Shaping a minibinder for a MaoC-like protein

The target is a MaoC-like domain-containing protein from Bacteroides, possibly just one domain of it. Its site combines a strand edge with neighbouring helices and loops.

Target sequence: MLRIGEIYETDLLVDYDEQVAFCDIIGDLNRLHRKHEDARVLINGMYSVCLIGGILSKLYPESINIQRSAKFIRPIYLDESYKVIVKLCDTVKDTGIGIVRVQVKDVKNRICLTVDTQIKNSRYFS

Starting minibinder, 83 residues: MRKVIVEFPAPREEAEKLVEAVNEALRRRAGIEEPVESEISSDEEGSRVVFYVPDVRAMMVAFNAAPSYLAERGIYGVEITWN

The two are predicted to dock like this:
Amino acid sequence: MLRIGEIYETDLLVDYDEQVAFCDIIGDLNRLHRKHEDARVLINGMYSVCLIGGILSKLYPESINIQRSAKFIRPIYLDESYKVIVKLCDTVKDTGIGIVRVQVKDVKNRICLTVDTQIKNSRYFS
Amino acid sequence: MRKVIVEFPAPREEAEKLVEAVNEALRRRAGIEEPVESEISSDEEGSRVVFYVPDVRAMMVAFNAAPSYLAERGIYGVEITWN
């Protein structure tokens, strides 16, 4: 359980076949998300947000997400290493709402993706 | 009615192309034959596009299509808000 200002770190784990299946299901046929020539494969933005959702669901089970935004700052590529950093930034007193920021950083510690969300869960936020 | 708000550092011309790309995706993937209502506002810092979509399915298509198209154009610094 994170206290305000504490962080949780994990790896961003992306499997190529899982991304292709995701893109097929949602109808995104953009070649950037598939193997082509010598170019690096770009991770689908929506897929990356969904992976972050999975991480948050493990940290805060049975939560309600109230508001979300995503900022796509730098490309995220398949088969490259990225860290996911989850921070509890604040809570809203007497509401059960936590304000959570998730950042994805590359090996040079540059921010590639920021996801801001408000999570309602009275068990974890008071 | 749902909203998808897309903000990115590019001029109005790119925002107009984004609207076309998202509506093509909505037609092809969500069966929405007519362009949805959208609003473009642009300044020296960039553009903001609001898409008004009829349901969650259309919202998901727009949420995916916008950053996918902008990535293809090499445009980053994209912020998307959805409800």

The binder's fourth strand pairs with the target's strand at A70 and F72, while its second helix lies against target I26, D28, N30 and M46. All structures and outcomes here are computed, with no measured affinity behind them. Each design makes changes to the parent, the best binder so far.

1. What happens with E72D in the second helix and E79V in the fourth strand? The design ranks worse. D72 still rests on target L32 and V79 on target K71, so the contacts offer no explanation. Valine does remove a negative charge beside that lysine, which may matter.

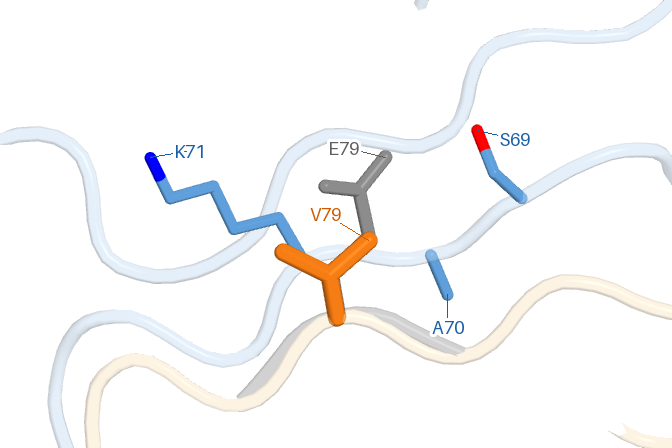
E79V beside target S69, A70 and K71, with the old side chain gray, the new one orange and the target blue. Only one of the repeated predictions is pictured each time, with dashes for its possible hydrogen bonds; a bond that most other predictions lack is treated as absent in the text.

2. How about F63W in the second helix, together with E79R? Predicted binding is unchanged. Tryptophan covers target M46 and V49 as phenylalanine did, while R79 brings a positive charge near target K71. Either both are tolerated or their effects cancel, and the parent stays.

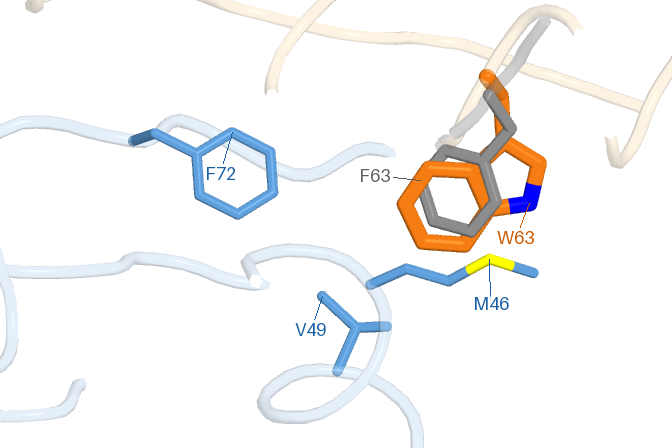
F63W with target M46, V49 and F72.

3. What follows from F63I and P67R in the second helix, plus G77L in the fourth strand? This design is predicted to bind more weakly. I63 keeps target M46 but loses V49, and R67 adds target G45 to proline's contact with F72. L77 touches target I73 but lacks glycine's backbone hydrogen bond to F72, so poorer strand pairing may contribute.

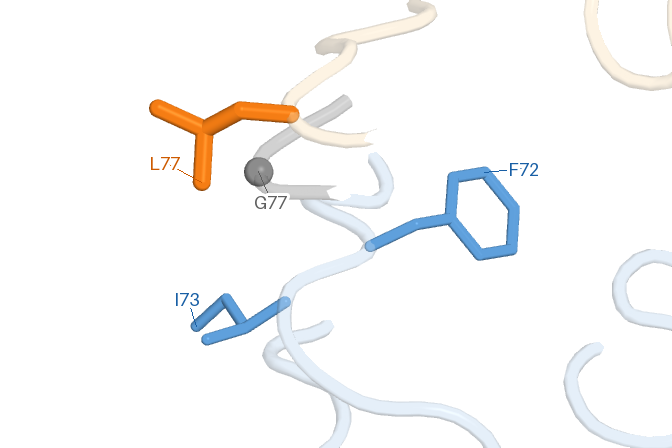
G77L with target F72 and I73.

4. What do A71M in the second helix and Y76K in the following loop do? Predicted binding is greatly reduced. M71 settles against target L42, which alanine only grazed. K76, however, finds no lasting contact, whereas tyrosine lay across target I73, R74 and P75. Losing that broad ring is a plausible cause.

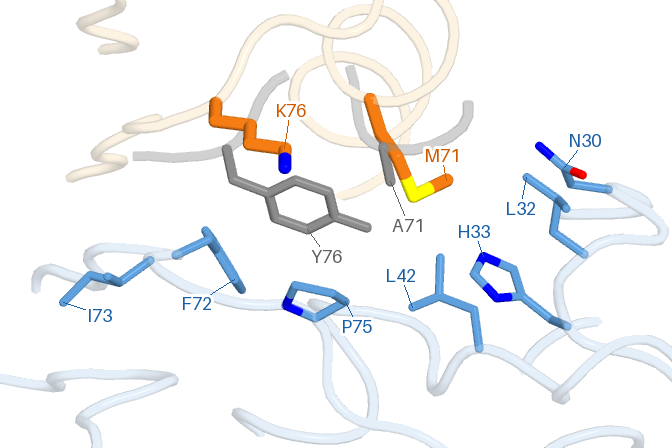
Y76K and A71M with target L32, L42, I73 and P75.

5. How does the binder fare with M60I and S68R in the second helix, along with Y76L? It ranks far worse, and cannot be placed reliably on the target. In the parent, M60 meets target M46, S68 hydrogen-bonds to target D28 and N30, and Y76 covers the target's loop. Any of these could be missed.

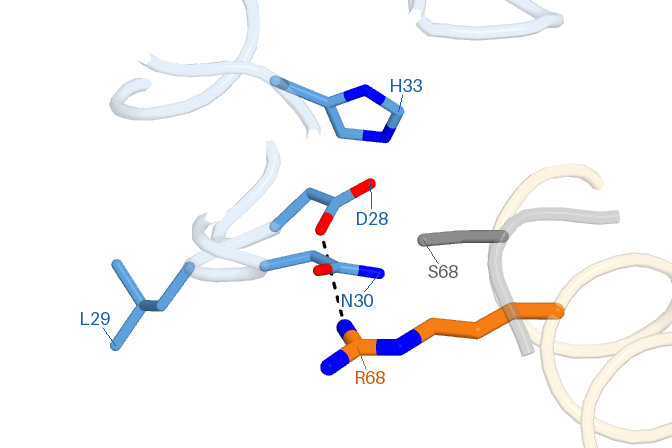
S68R with target D28, N30 and H33.

6. What about Y76I, with E79T and I80L in the fourth strand? The design is predicted to bind much worse. L80 preserves the backbone bond to target A70 and the contact with F72, but T79 only brushes target K71 and I76 has no steady partner. This suggests that greasiness alone cannot replace the tyrosine, though the changes are not separated.

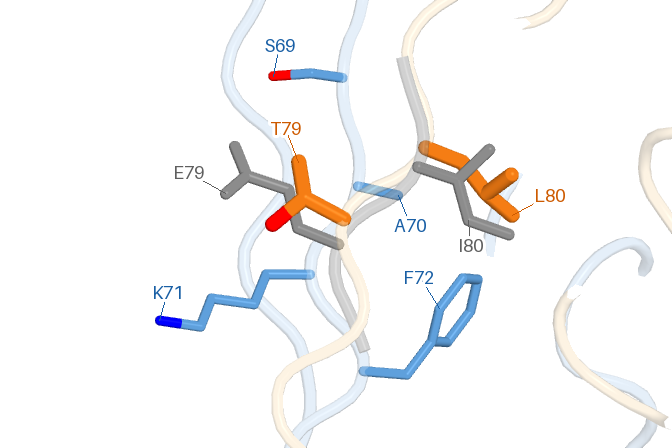
I80L and E79T with target S69, A70, K71 and F72.

7. Where do N64A and E72V in the second helix, combined with G77W, lead? Predicted binding is sharply reduced. A64 still meets target I26 and M46 but cannot make asparagine's hydrogen bonds to D28 and N44, perhaps leaving those polar groups unsatisfied. V72 slips away from target L32, while W77 keeps the backbone pairing and adds target I73.

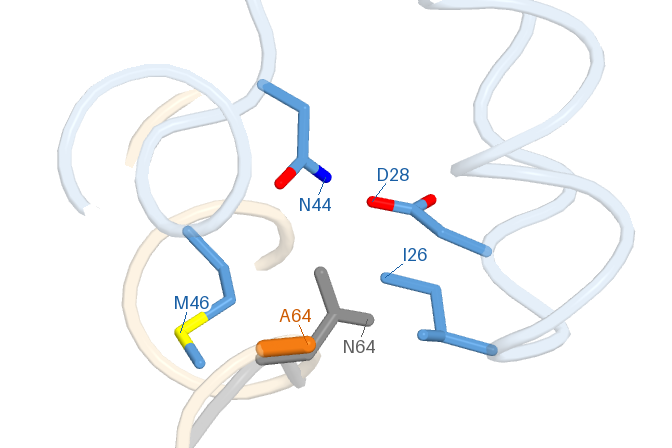
N64A with target I26, D28, N44 and M46.

8. What is the effect of R28N in the first helix and I80R? The design ranks far worse, with no dependable bound arrangement. The parent's R28 hardly reaches target G27, whereas I80 bonds to target A70 through its backbone and leans on F72. A charge in that hydrophobic spot is the likelier problem.

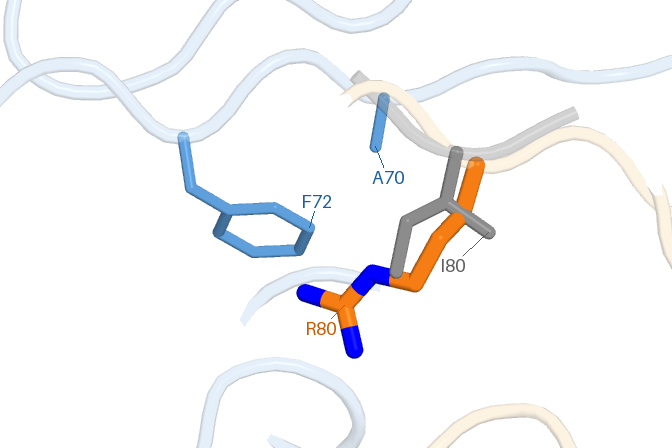
I80R with target A70 and F72.

9. What does P67Y do by itself? This design is predicted to bind more tightly and becomes the parent. Proline touched only target F72, and tyrosine reaches N44 and G45 too. Binder F63 shifts from target V49 to F72, and binder E72 gains a hydrogen bond to target N30. The ring probably fills spare room, and removing proline may also steady the helix.

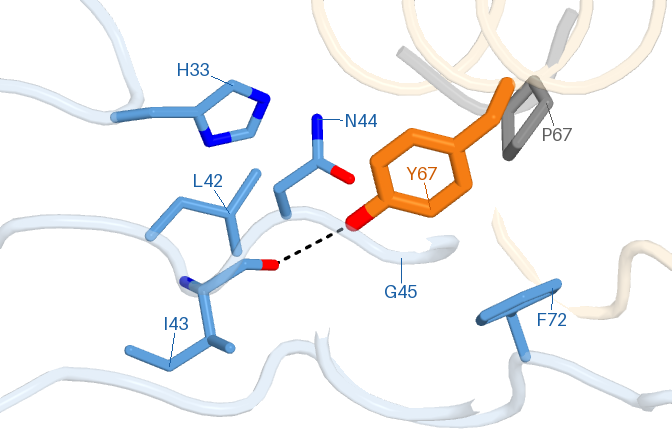
P67Y with target N44, G45 and F72.

10. What comes of N64S and Y67F, with W82Q near the end of the fourth strand? Predicted binding is improved, and all three carry forward. S64 retains the hydrogen bonds to target D28 and N44, and F67 extends the ring's contacts to target H33 and L42. Q82 gives up tryptophan's broad coverage, including target V49, but keeps the backbone pairing with R68 and adds another hydrogen bond to it. The credit cannot be divided among them.

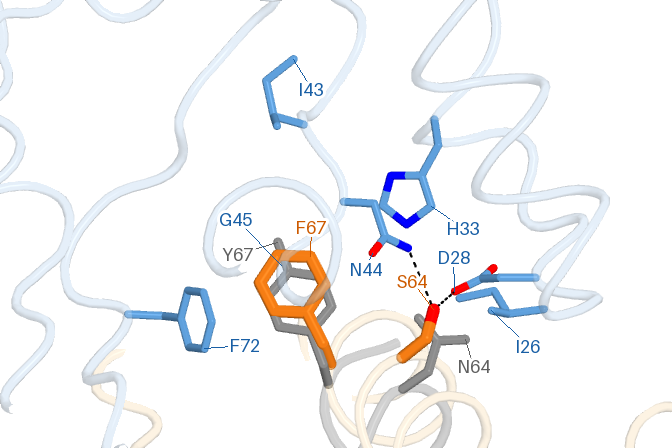
Y67F and N64S with target D28, H33, N44, G45 and F72.

11. How does E72V perform alone? It ranks worse. Valine sits against target L32, where this parent's glutamate only skims N30 and L32, and binder Y76 loses touch with target F72. An added hydrophobic contact is no guarantee of progress; valine's poor fit to helices may offset it.

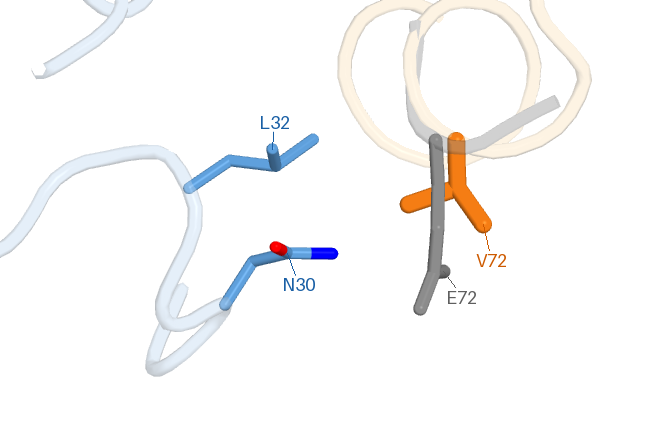
E72V with target N30 and L32.

12. What about R29N in the first helix, paired with Q82H? The design is predicted to bind better and takes over as parent. N29 keeps arginine's contacts with target I26 and G27, including the hydrogen bond to G27's backbone, but lets go of L29. H82 stays paired with target R68, without glutamine's extra hydrogen bond. These contacts do not account for the gain.

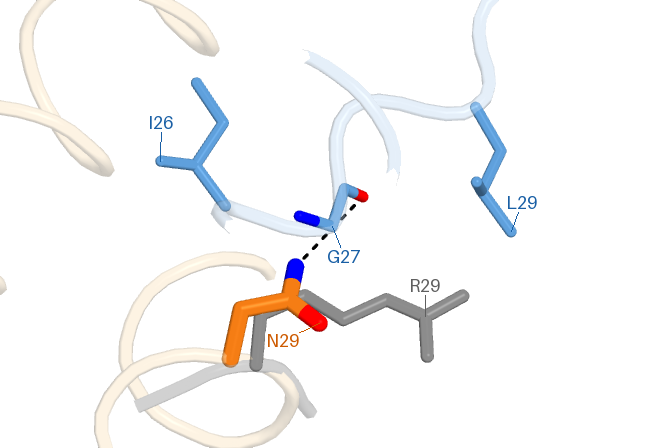
R29N with target I26, G27 and L29.

13. What happens with E72S? Predicted binding is essentially unchanged, so glutamate stays. This parent's E72 hydrogen-bonds to target N30, while serine scarcely reaches N30 or L32. That bond appears dispensable, and a small polar residue seems to suit the position better than valine.

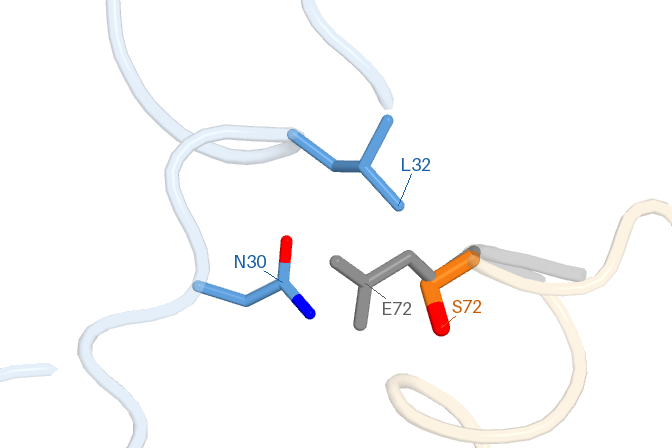
E72S with target N30 and L32.

14. And what of S68G? It ranks about the same and is not kept. Glycine gives up serine's hydrogen bonds to target D28 and H33 and only grazes N30. Binder E72 meanwhile settles onto target N30 and L32, possibly compensating.

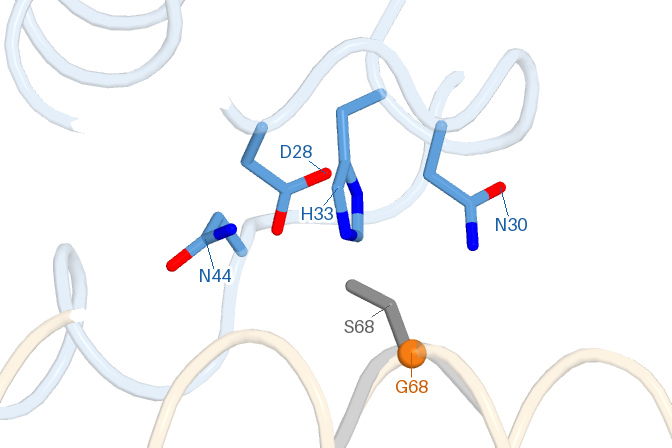
S68G with target D28, N30, H33 and N44.

15. How do M60Q and F63P in the second helix fare? This design is predicted to bind far more weakly. Q60 loses methionine's contacts with target F22 and M46, and P63 keeps M46 but no longer reaches F72. Both changes strip hydrophobic cover from the target, and proline may distort the helix as well.

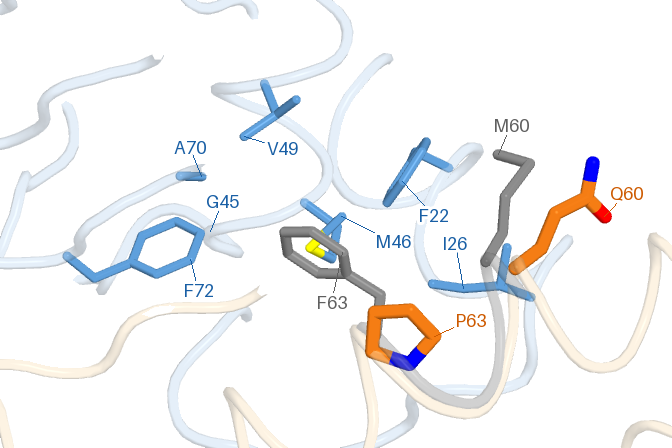
F63P and M60Q with target F22, I26, M46 and F72.

16. What results from S64Y, with T81Q and H82Y in the fourth strand? It ranks far worse. Y64 trades serine's hydrogen bonds to target D28 and N44 for bonds to the backbone of I26 and G27. Q81 loses threonine's contact with target Q67 and hydrogen bond to S69, while Y82 behaves like histidine. Binder N29, M60 and V61 also lose contacts, suggesting that the bulky Y64 nudges the helices away.

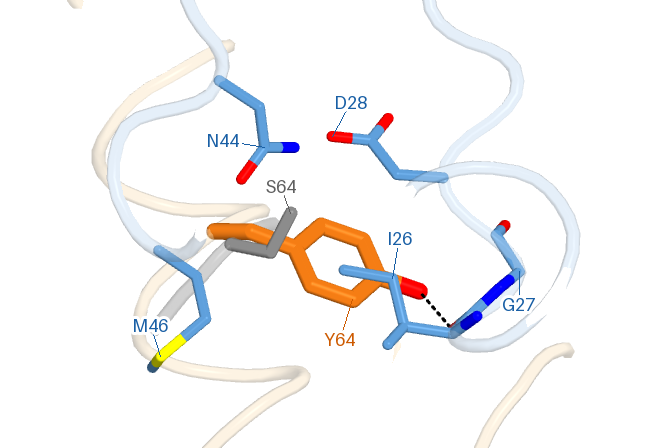
S64Y with target I26, G27, D28 and N44.

The best binder overall is design 12, which carries R29N, N64S, P67F and W82H relative to the start. It ranks far better than the start, and its interface is predicted with confidence.

Final sequence: MRKVIVEFPAPREEAEKLVEAVNEALRRNAGIEEPVESEISSDEEGSRVVFYVPDVRAMMVAFSAAFSYLAERGIYGVEITHN

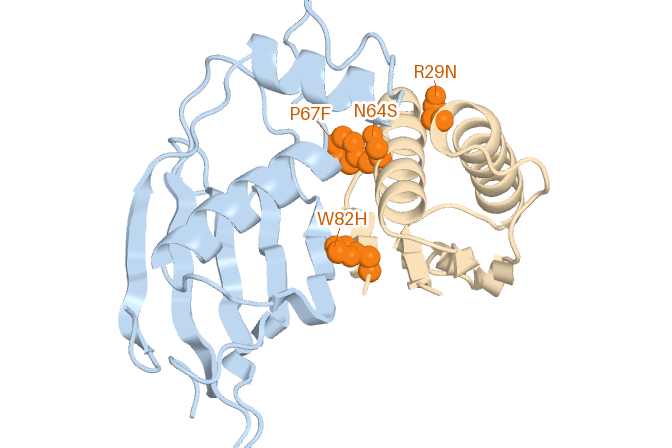
The final complex, with the target pale blue, the binder pale orange and side chains that differ from the start as orange spheres.

The predictions favor a binder whose positions 77 to 82 pair with the target's strand at F72, A70 and R68, with a helix covering the adjacent surface. The clearest lesson is an aromatic ring at binder position 67, against target N44, G45 and F72.

Other preferences come mostly from combined changes and are less certain. They are hydrophobic residues at binder positions 60 and 80, an aromatic at 63, tyrosine at 76, glycine at 77, and a compact polar side chain at 64 that bonds to target D28 and N44. Asparagine at 29 and histidine at 82 do well together, while 68 tolerates glycine and 72 tolerates serine.

The predictions argue against valine at 72 and, more tentatively, against arginine at 68 or 80, proline at 63, alanine or tyrosine at 64, and giving up the ring at 76.